# Nanobody variants against a ferredoxin subunit from Imperialibacter

The site considered here posed a mixed chemical problem. Nonpolar and aromatic side chains lay among charged residues and strand backbone, so a binder had to cover hydrophobic surface while compensating any polar groups that it stripped of water. The target was an Imperialibacter protein annotated as the ferredoxin subunit of a nitrite reductase or a ring-hydroxylating dioxygenase, and the binder was a 117-residue nanobody (VHH).

Target sequence: MQWYKVFSSEQAMQNSLTMNKPVKLTAGGKTLCLVMTPKGVFAFHDACPHMRFPLHQGRVNPFGEIVCALHTYRFNMETGEEAEQRGGDLDCCPLEWREDGLYVGVA

Starting nanobody: QLQLVESGGGLVQAGGSMRLSCAASGFNFIHPMGWHRQAPGKQRELVAKIFLDSTQYDDSVKGRFTISRDNTKNTVYLQMNSLKVEDTAVYYCAAQRSLNRDRWDYWGQGTQVTVSS

Computed backbone of the complex, before any changes:
């Protein structure tokens, strides 16, 4: 697992992200989706497990799930689990604060 | 290097109020923070959590307890109102290093809260 700095401070993160709006992020040559929610900040590989549609083009529903725009598959962003267990789960990435910023871990 | 120090505990009569403080030193960034408690003979339980604009509370304290944060003082507070004997516990301040793993990595030493009838 390799770690990449994605924000230099909390203020940089808050200036760059909008609550409940998925964004695309590149780290270590991988395309990730990053979502700030009231419950936390989540990162996962951007390709939807169902049909590889970009998850950053989806939405966050009132239950805090990421919803793929193509076929409305719903995923828990903390566990990666697809709501009906029909296929693959999200490939979630850990996020942690270090002394000089927020880092994402990419396998 | 990160240190959490609780204060404000003590003895209070049922129906009373108390405010706990948690001073975080050695922090350079804001972490998800929370209060846990452990009553005699019981497991430690999450009481309240704060991160960004979000707060979460255990159902047993909703409407009575309020968690808040002062980022300029690097301090987290727990305002406890309408205290019950069942709230008697050691209260711990805790912090998470991770933003998306529900793991409490840093802990204070605890402060006793005793609610008498």

All structures and effects on affinity were computed by a predictive model, and none was measured in an assay. Residues are numbered sequentially along each chain, not by an antibody scheme. Every replacement was made in the binder, and each mutant was built from and compared with the reference, the best design up to that point.

## CDR1 and the target's Glu10 and Trp97

The first mutant combined p.Asn28Ser, p.Ile30Arg and p.Ser54Glu. Asn28 had grazed target Glu99, Ile30 had rested against target Glu10 with its backbone hydrogen-bonded to target Trp97, and Ser54 had touched target Pro38. The combination was expected to reduce affinity and was set aside. The complex could not be modelled reliably, so poor accommodation of the two new charges remained only a possible explanation.

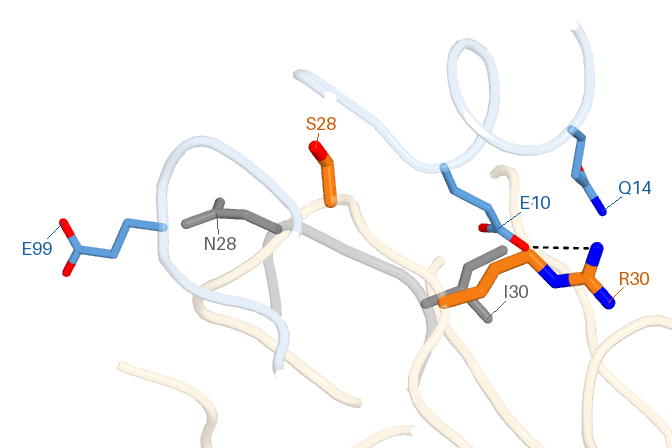
The sites of p.Ile30Arg and p.Asn28Ser, with old side chains in gray, new ones in orange and target Glu10, Gln14 and Glu99 in blue. Each close-up shows one of several predicted models, with close polar atoms joined by dashes; the text counts only contacts that most of the models share.

The starting design next received p.Phe29Tyr, p.Ile30Gly and p.Ser98Gly. Phe29 had contacted target Ser9, Trp97, Glu99, Asp100 and Gly101, Ile30 had met target Glu10 and Trp97, and Ser98 had hydrogen-bonded to the backbone of target Leu95. This mutant was expected to enhance affinity and became the reference. Tyr29 now lay against target Glu10, Gly30 kept the backbone bond to target Trp97, and Gly98 made only faint contact. Elsewhere, binder Phe51 reached target Lys39, and binder Asp102 gained a backbone hydrogen bond to target Glu78. Removing the branched isoleucine may have let CDR1 settle differently, although the three effects could not be separated.

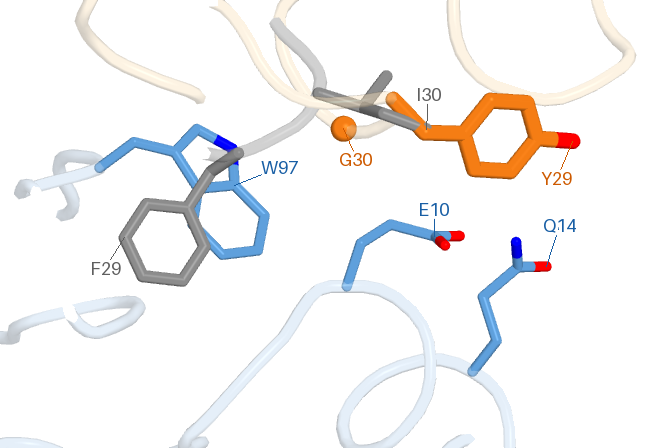
Replacements p.Phe29Tyr and p.Ile30Gly near target Glu10, Gln14 and Trp97, with the old binder laid onto the new pose.

The single replacement p.Gly30Thr added a side chain where only the backbone had engaged target Trp97. A reduction in affinity was expected, and Gly30 was retained. Threonine touched target Glu10, Met13 and Trp97 and hydrogen-bonded to the last, while binder Arg101 gained a salt bridge to target Glu96. However, binder Leu52 left target Gln14, and binder Leu99 and Asp102 lost their backbone bonds to target Val41 and Glu78, respectively. A β-branched residue here apparently gained local contact at the expense of the other loops.

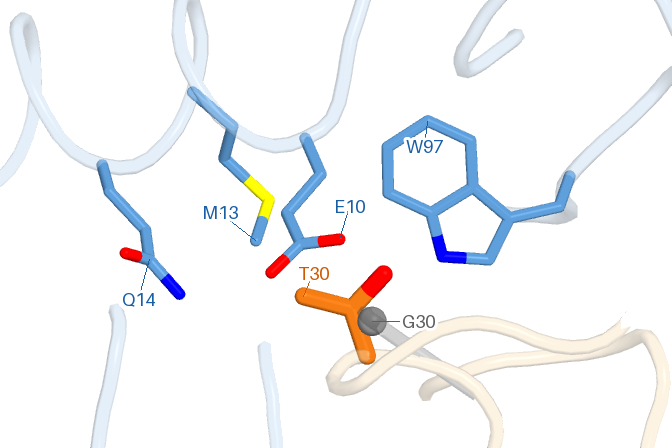
Replacement p.Gly30Thr with target Glu10, Met13, Gln14 and Trp97.

## CDR2 and CDR3 around the target's Val41

In the mutant carrying p.Tyr29Phe, p.Phe51Trp and p.Asn100Ser, all three loops changed. Tyr29 had touched target Glu10, and Phe51 had covered target Lys39, Gly40 and Val41. Asn100 had lain against target Phe42 and Pro94 while hydrogen-bonding to the backbone of target Cys93 and Leu95. These replacements were expected to reduce affinity. No dependable binding geometry emerged, but tryptophan may have been too broad for its site, or serine too short to reproduce the amide's bonds.

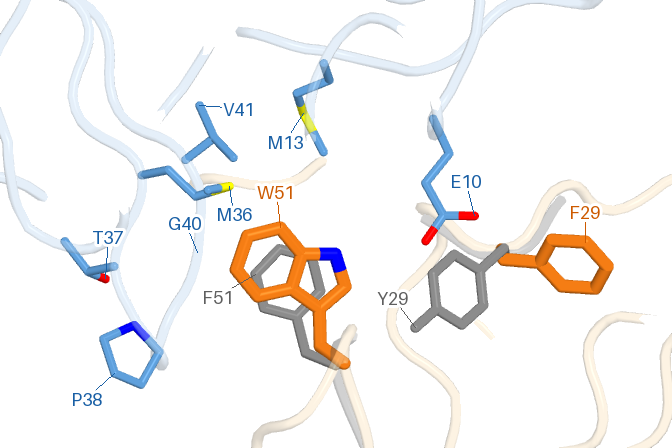
Replacements p.Phe51Trp and p.Tyr29Phe with target residues including Glu10, Met36, Gly40 and Val41.

Another set comprised p.Phe51His, p.Ser54Phe and p.Leu99Phe. Phe51 and Ser54 had shared the target stretch from Pro38 to Val41. Leu99 had nestled among target Val41, Trp97 and Leu102, with main-chain hydrogen bonds to target Val41 and Leu95. The set was expected to reduce affinity greatly, and the binder's placement became uncertain. A residue held by its backbone has little freedom to make room for a ring, which made position 99 a plausible but unproven cause.

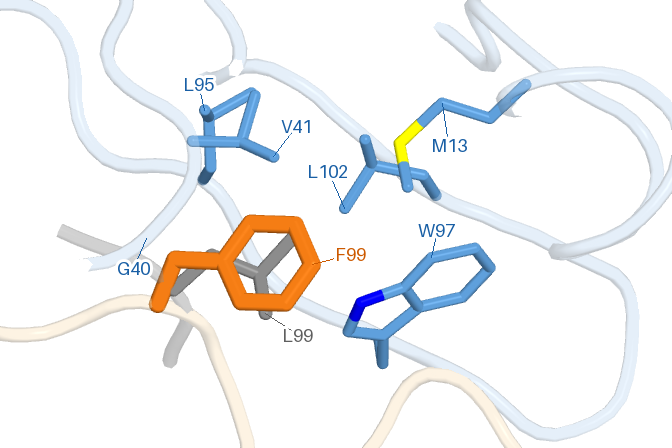
Replacement p.Leu99Phe among target Met13, Gly40, Val41, Leu95, Trp97 and Leu102.

The replacements p.Tyr29Glu, p.Lys49Glu and p.Leu52Tyr were then made together. Tyr29 had adjoined target Glu10, Lys49 had brushed target Lys39, and Leu52 had leaned on target Gln14 and Met36. A large reduction in affinity was expected, and the new contacts could not be assigned. Binder Glu29 might have been repelled by target Glu10, or tyrosine might have overfilled the space left by leucine.

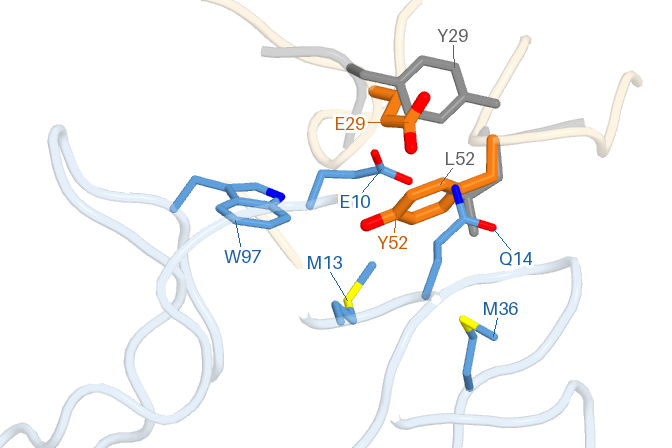
Replacements p.Leu52Tyr and p.Tyr29Glu near target Glu10, Gln14 and Met36, with the mutant laid onto the earlier design's pose.

With p.Tyr29Asn, p.Phe51Gln and p.Asn100Lys, amides replaced the rings facing target Glu10 and Lys39 to Val41, and lysine replaced the amide bonded to target Cys93 and Leu95. This too was expected to reduce affinity sharply. No trustworthy arrangement was obtained. Lost aromatic surface may have contributed, as may lysine's inability to both donate and accept hydrogen bonds through its side chain.

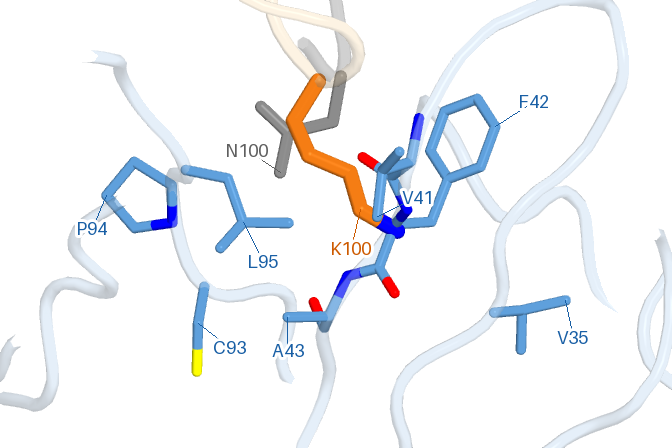
Replacement p.Asn100Lys near target Phe42, Cys93, Pro94 and Leu95, with the mutant laid onto the earlier design's pose.

## CDR1 and CDR2 near the target's helix and Trp97

On its own, p.His31Gly removed an imidazole that had rested on target Trp97. It was expected to reduce affinity. Gly31 scarcely reached the tryptophan, binder Tyr29 shifted to it from target Glu10, and binder Phe27 met target Arg98 and Glu99. In CDR3, Leu99 lost its backbone bond to target Val41 and Asn100 its contact with target Pro94. The histidine probably both covered the indole and helped to position the binder.

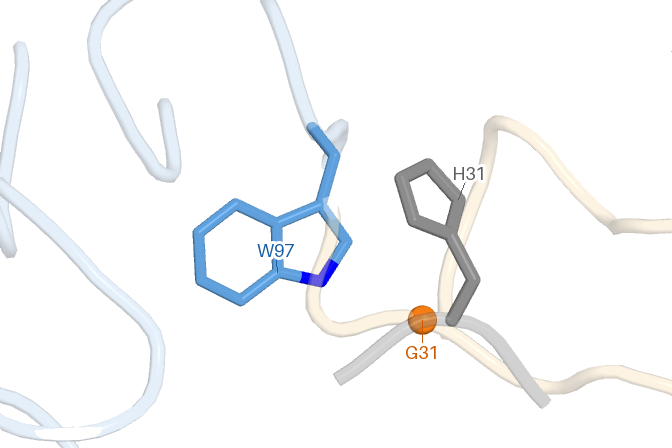
Replacement p.His31Gly beside target Trp97.

Another single replacement, p.Leu52Arg, altered the residue that had contacted target Gln14 and Met36. It was expected to reduce affinity markedly, and no reliable complex resulted. Although target Glu10 lay nearby, a positive charge brought no net benefit. Taken with the earlier tyrosine mutant, this suggested a preference for a compact nonpolar side chain.

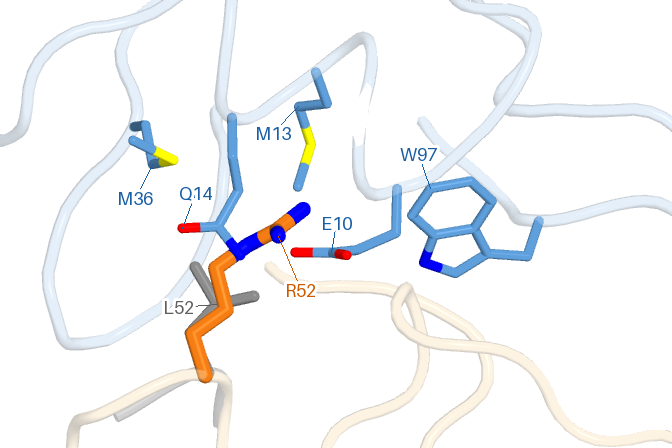
Replacement p.Leu52Arg near target Glu10, Met13, Gln14 and Met36, with the mutant laid onto the earlier design's pose.

The next mutant carried p.Asn28Met, p.Tyr29His and p.Ser54Leu, at positions that had touched target Trp97, Glu10 and Pro38, respectively. Affinity was expected to remain about the same, and the reference stood. Met28 had no persistent partner, His29 skimmed target Glu10 and Trp97, and Leu54 stayed on target Pro38. Target Glu10 gained a hydrogen bond from the backbone of binder Gly30 and a salt bridge with binder Arg69, and binder Phe27 reached target Glu99. Binder Asn100, however, lost its contact with target Pro94 and its bond to target Leu95, so gains and losses may have cancelled.

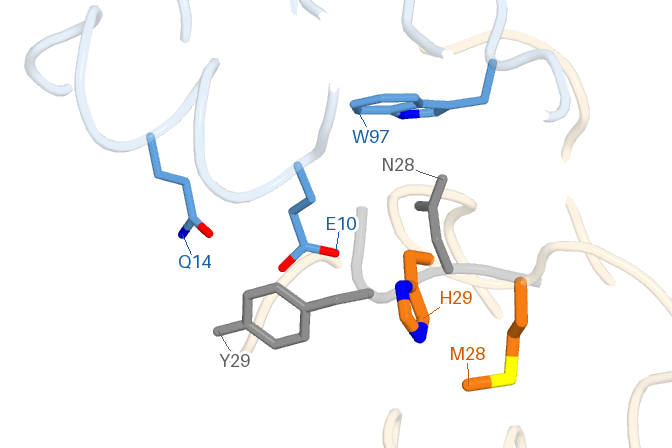
Replacements p.Tyr29His and p.Asn28Met with target Glu10, Gln14 and Trp97.

Three residues that had all engaged target Trp97 were changed by p.Asn28Ser, p.Gly30Arg and p.His31Gly. Together they were expected to reduce affinity severely. The interface was left undefined, but the result agreed with the single mutants in which enlarging Gly30 or truncating His31 had been unfavorable.

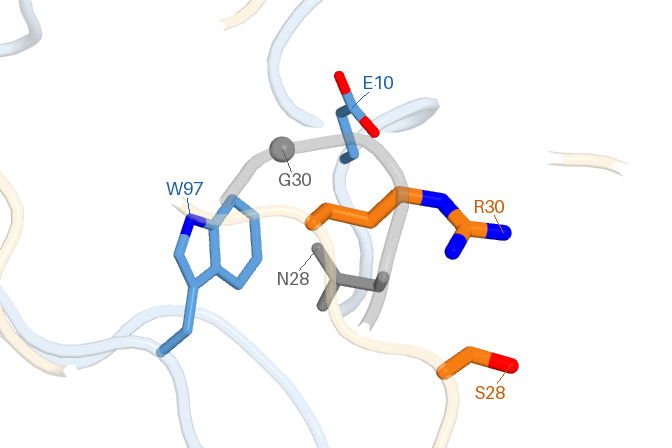
Replacements p.Gly30Arg and p.Asn28Ser with target Glu10 and Trp97.

## CDR3 against the target's strands

The combination of p.Ser54Trp, p.Leu99Trp and p.Asp102Asn followed. Ser54 had touched target Pro38, Leu99 had sat among target Val41, Trp97 and Leu102, and the Asp102 backbone had bonded to target Glu78. Greatly reduced affinity was expected, and the binder could not be placed with confidence. An indole at position 99 may have been too bulky for the two backbones to pair.

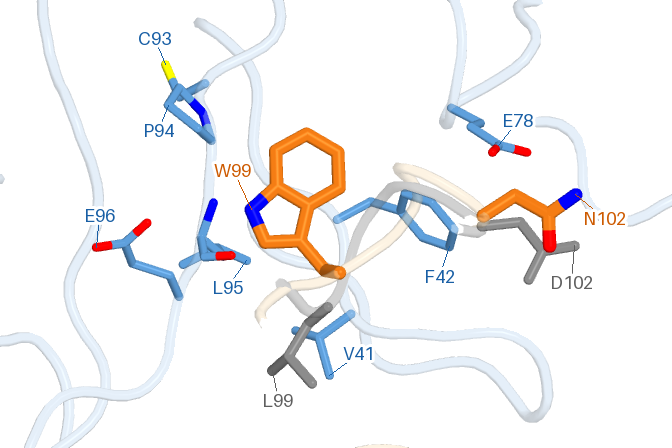
Replacements p.Leu99Trp and p.Asp102Asn near target Val41, Glu78 and Leu95, with the mutant laid onto the earlier design's pose.

In another mutant, p.Ser54Gly, p.Leu99Ile and p.Asn100Tyr altered the contact with target Pro38 and both residues that had hydrogen-bonded to target Leu95. They were expected to reduce affinity substantially, again without a credible model of the complex. Isoleucine matches leucine in size but branches nearer the backbone, and tyrosine lacks asparagine's amide. Either difference could have disturbed the bonding to the target's main chain.

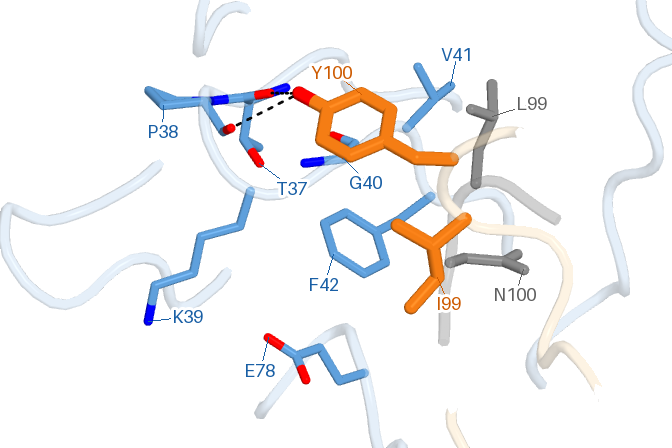
Replacements p.Leu99Ile and p.Asn100Tyr with the target segment from Thr37 to Phe42 and target Glu78.

The replacements p.Asn28Met, p.Tyr29Gln and p.Leu99Met introduced flexible side chains where the old ones had met target Trp97, Glu10 and the cluster around Val41, respectively. This mutant was expected to reduce affinity strongly, and its contacts were unresolved. Met28 and a different replacement of Tyr29 had been tolerated earlier, so suspicion fell on Met99, though Gln29 could not be excluded. Hydrophobicity without leucine's shape may have been insufficient.

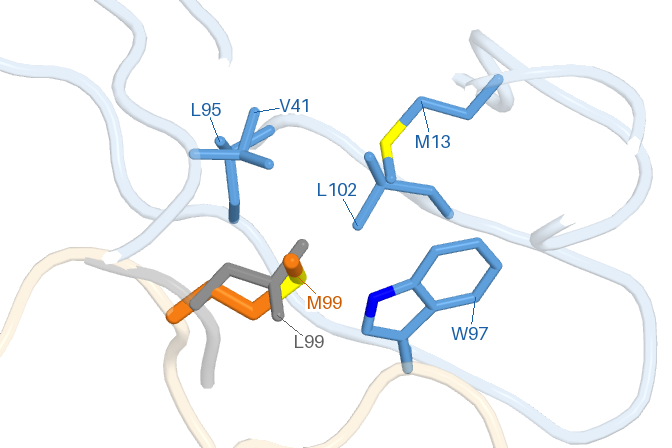
Replacement p.Leu99Met among target Met13, Val41, Leu95, Trp97 and Leu102.

## The target's Pro38 loop and Leu95 backbone

A further mutant combined p.Tyr29Phe, p.Ser54Phe and p.Arg103Glu. Tyr29 had contacted target Glu10 and Ser54 target Pro38, whereas Arg103 had lacked a steady partner. The combination was expected to enhance affinity, and all three replacements entered the reference. Phe54 spanned target Met19 and Pro38, Phe29 only grazed target Glu10, and Glu103 made no lasting contact. Framework Arg69 of the binder gained a salt bridge to target Glu10. The added nonpolar contact at position 54 offered the most direct explanation, but this mutant alone could not establish it.

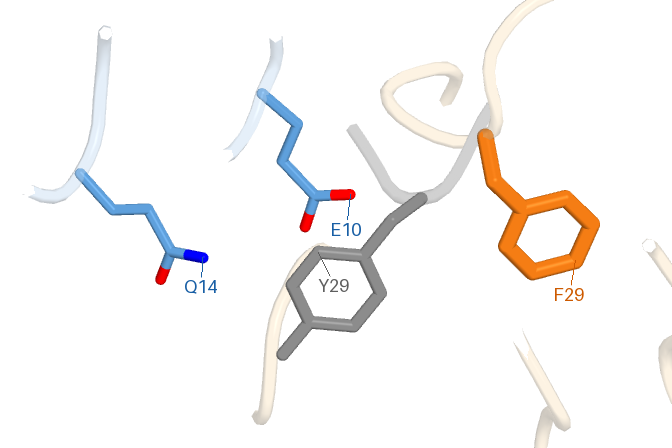
Replacement p.Tyr29Phe with target Glu10 and Gln14.

The replacement p.Phe54Ser then removed only the ring that had lain across target Met19 and Pro38. It was expected to reduce affinity, so Phe54 stayed. Serine still touched the proline but no longer reached the methionine. This isolated a contribution from phenylalanine, probably through burial of those two nonpolar side chains.

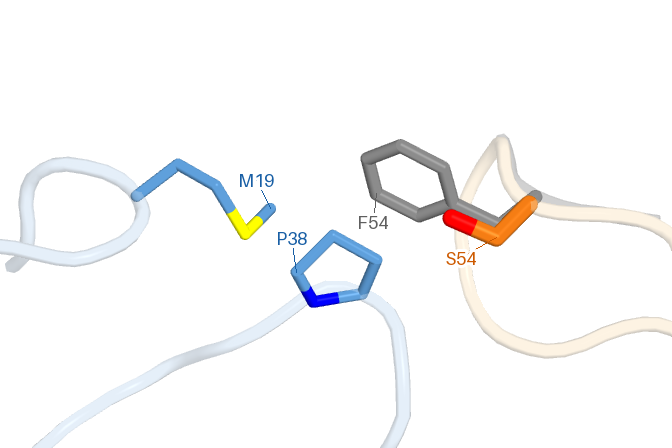
Replacement p.Phe54Ser with target Met19 and Pro38.

In CDR3, p.Gly98Ser restored the starting residue where glycine had made marginal contact with target Leu95 and Glu96. Enhanced affinity was expected, and the mutant became the reference. Ser98 hydrogen-bonded to the backbone of target Leu95 and may also have stiffened the loop. The earlier gain that accompanied Gly98 had therefore probably come from the CDR1 replacements made with it.

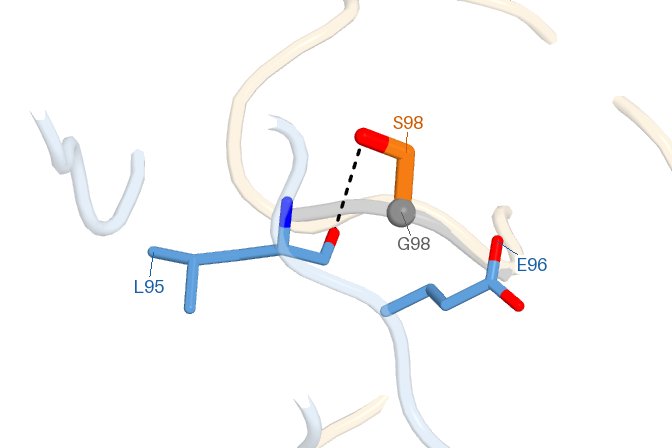
Replacement p.Gly98Ser with target Leu95 and Glu96.

## Binder His31 and the interface periphery

This reference received p.His31Arg, p.Asp53Gly and p.Gln56Ser. His31 had lain against target Trp97, while neither CDR2 residue had touched the target consistently. The replacements were expected to reduce affinity greatly. Yet Arg31 still met the tryptophan, Gly53 and Ser56 remained unengaged, and binder Leu52 gained contact with target Met13 and Met36. The contacts did not explain the loss.

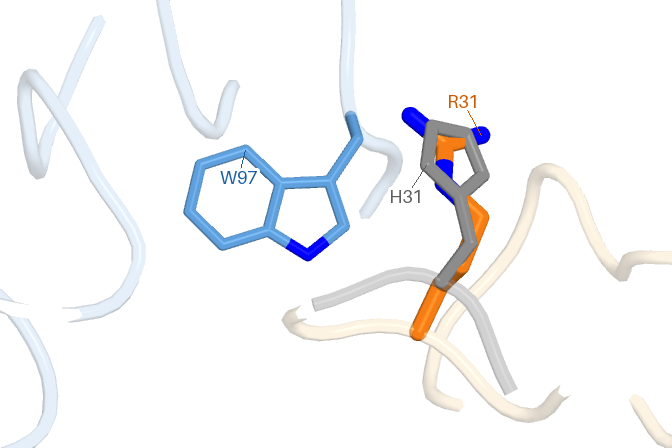
Replacement p.His31Arg beside target Trp97.

With p.Asn28Ser, p.His31Asn and p.Glu103Arg, two residues touching target Trp97 became smaller and a charge with no stable target partner was reversed. This set was expected to reduce affinity and was not retained. Ser28 and Asn31 both kept contact with the tryptophan, but binder Asn100 no longer pressed against target Leu95. An amide may have covered the indole less well than histidine's ring, although the other replacements could also have mattered.

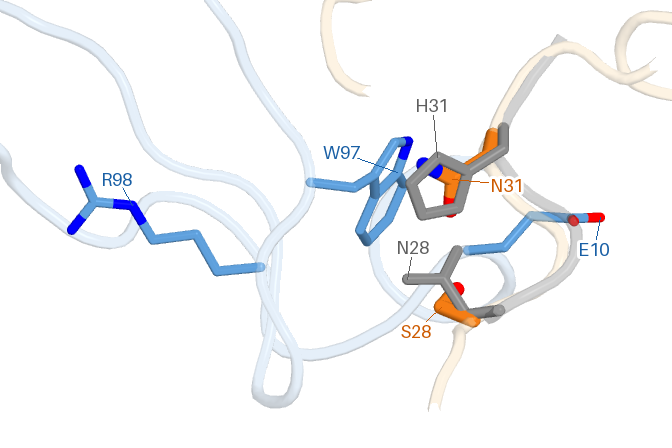
Replacements p.Asn28Ser and p.His31Asn with target Glu10, Trp97 and Arg98.

## The interface as a whole

The best design was the reference established by p.Gly98Ser. Because positions 29 and 98 had reverted, it differed from the start only by p.Ile30Gly, p.Ser54Phe and p.Arg103Glu. Together these were expected to enhance affinity greatly, and the interface was predicted with moderate confidence.

Final nanobody: QLQLVESGGGLVQAGGSMRLSCAASGFNFGHPMGWHRQAPGKQRELVAKIFLDFTQYDDSVKGRFTISRDNTKNTVYLQMNSLKVEDTAVYYCAAQRSLNRDEWDYWGQGTQVTVSS

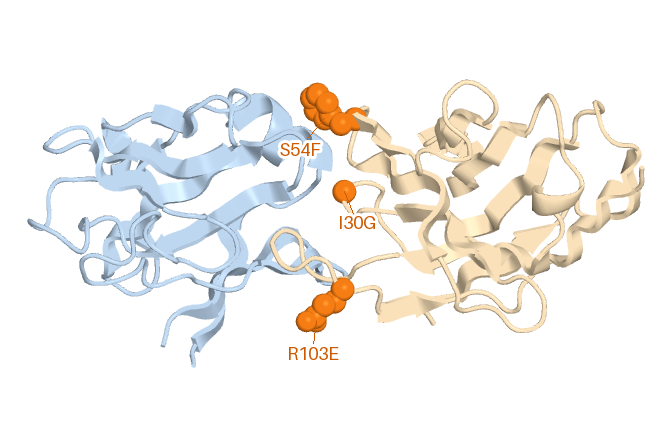
The whole final complex, with the target in pale blue, the binder in pale orange and the side chains that differ from the start as orange spheres.

The predictions favored a CDR3 that satisfied the target's backbone. Binder Arg97 paired with the main chain of target Trp97 and formed a salt bridge with target Glu96, while the small polar side chains of binder Ser98 and Asn100 bonded to target Leu95, with Asn100 also reaching target Cys93. Between them, binder Leu99 combined backbone bonds with a nonpolar fit among target Val41, Trp97 and Leu102. Every mutant that altered Leu99 or Asn100 had lower predicted affinity, although neither was changed alone, and Arg97 was never varied.

In the binder's other loops, the predictions favored glycine at 30, histidine at 31 against target Trp97, leucine at 52 beside the target helix, and phenylalanine at 54 over target Met19 and Pro38, each supported by a single replacement. Binder Phe51, on the target's Pro38 to Gly40 segment, had support only from combined mutants. Framework Arg69 supplied a countercharge for target Glu10, binder positions 28 and 29 tolerated some variation, and the contribution of Glu103 was not isolated. The predictions argued against branched or long side chains at 30, loss of the ring at 31 and arginine at 52, and more tentatively against any reshaping of the binder's Phe51, Leu99 or Asn100.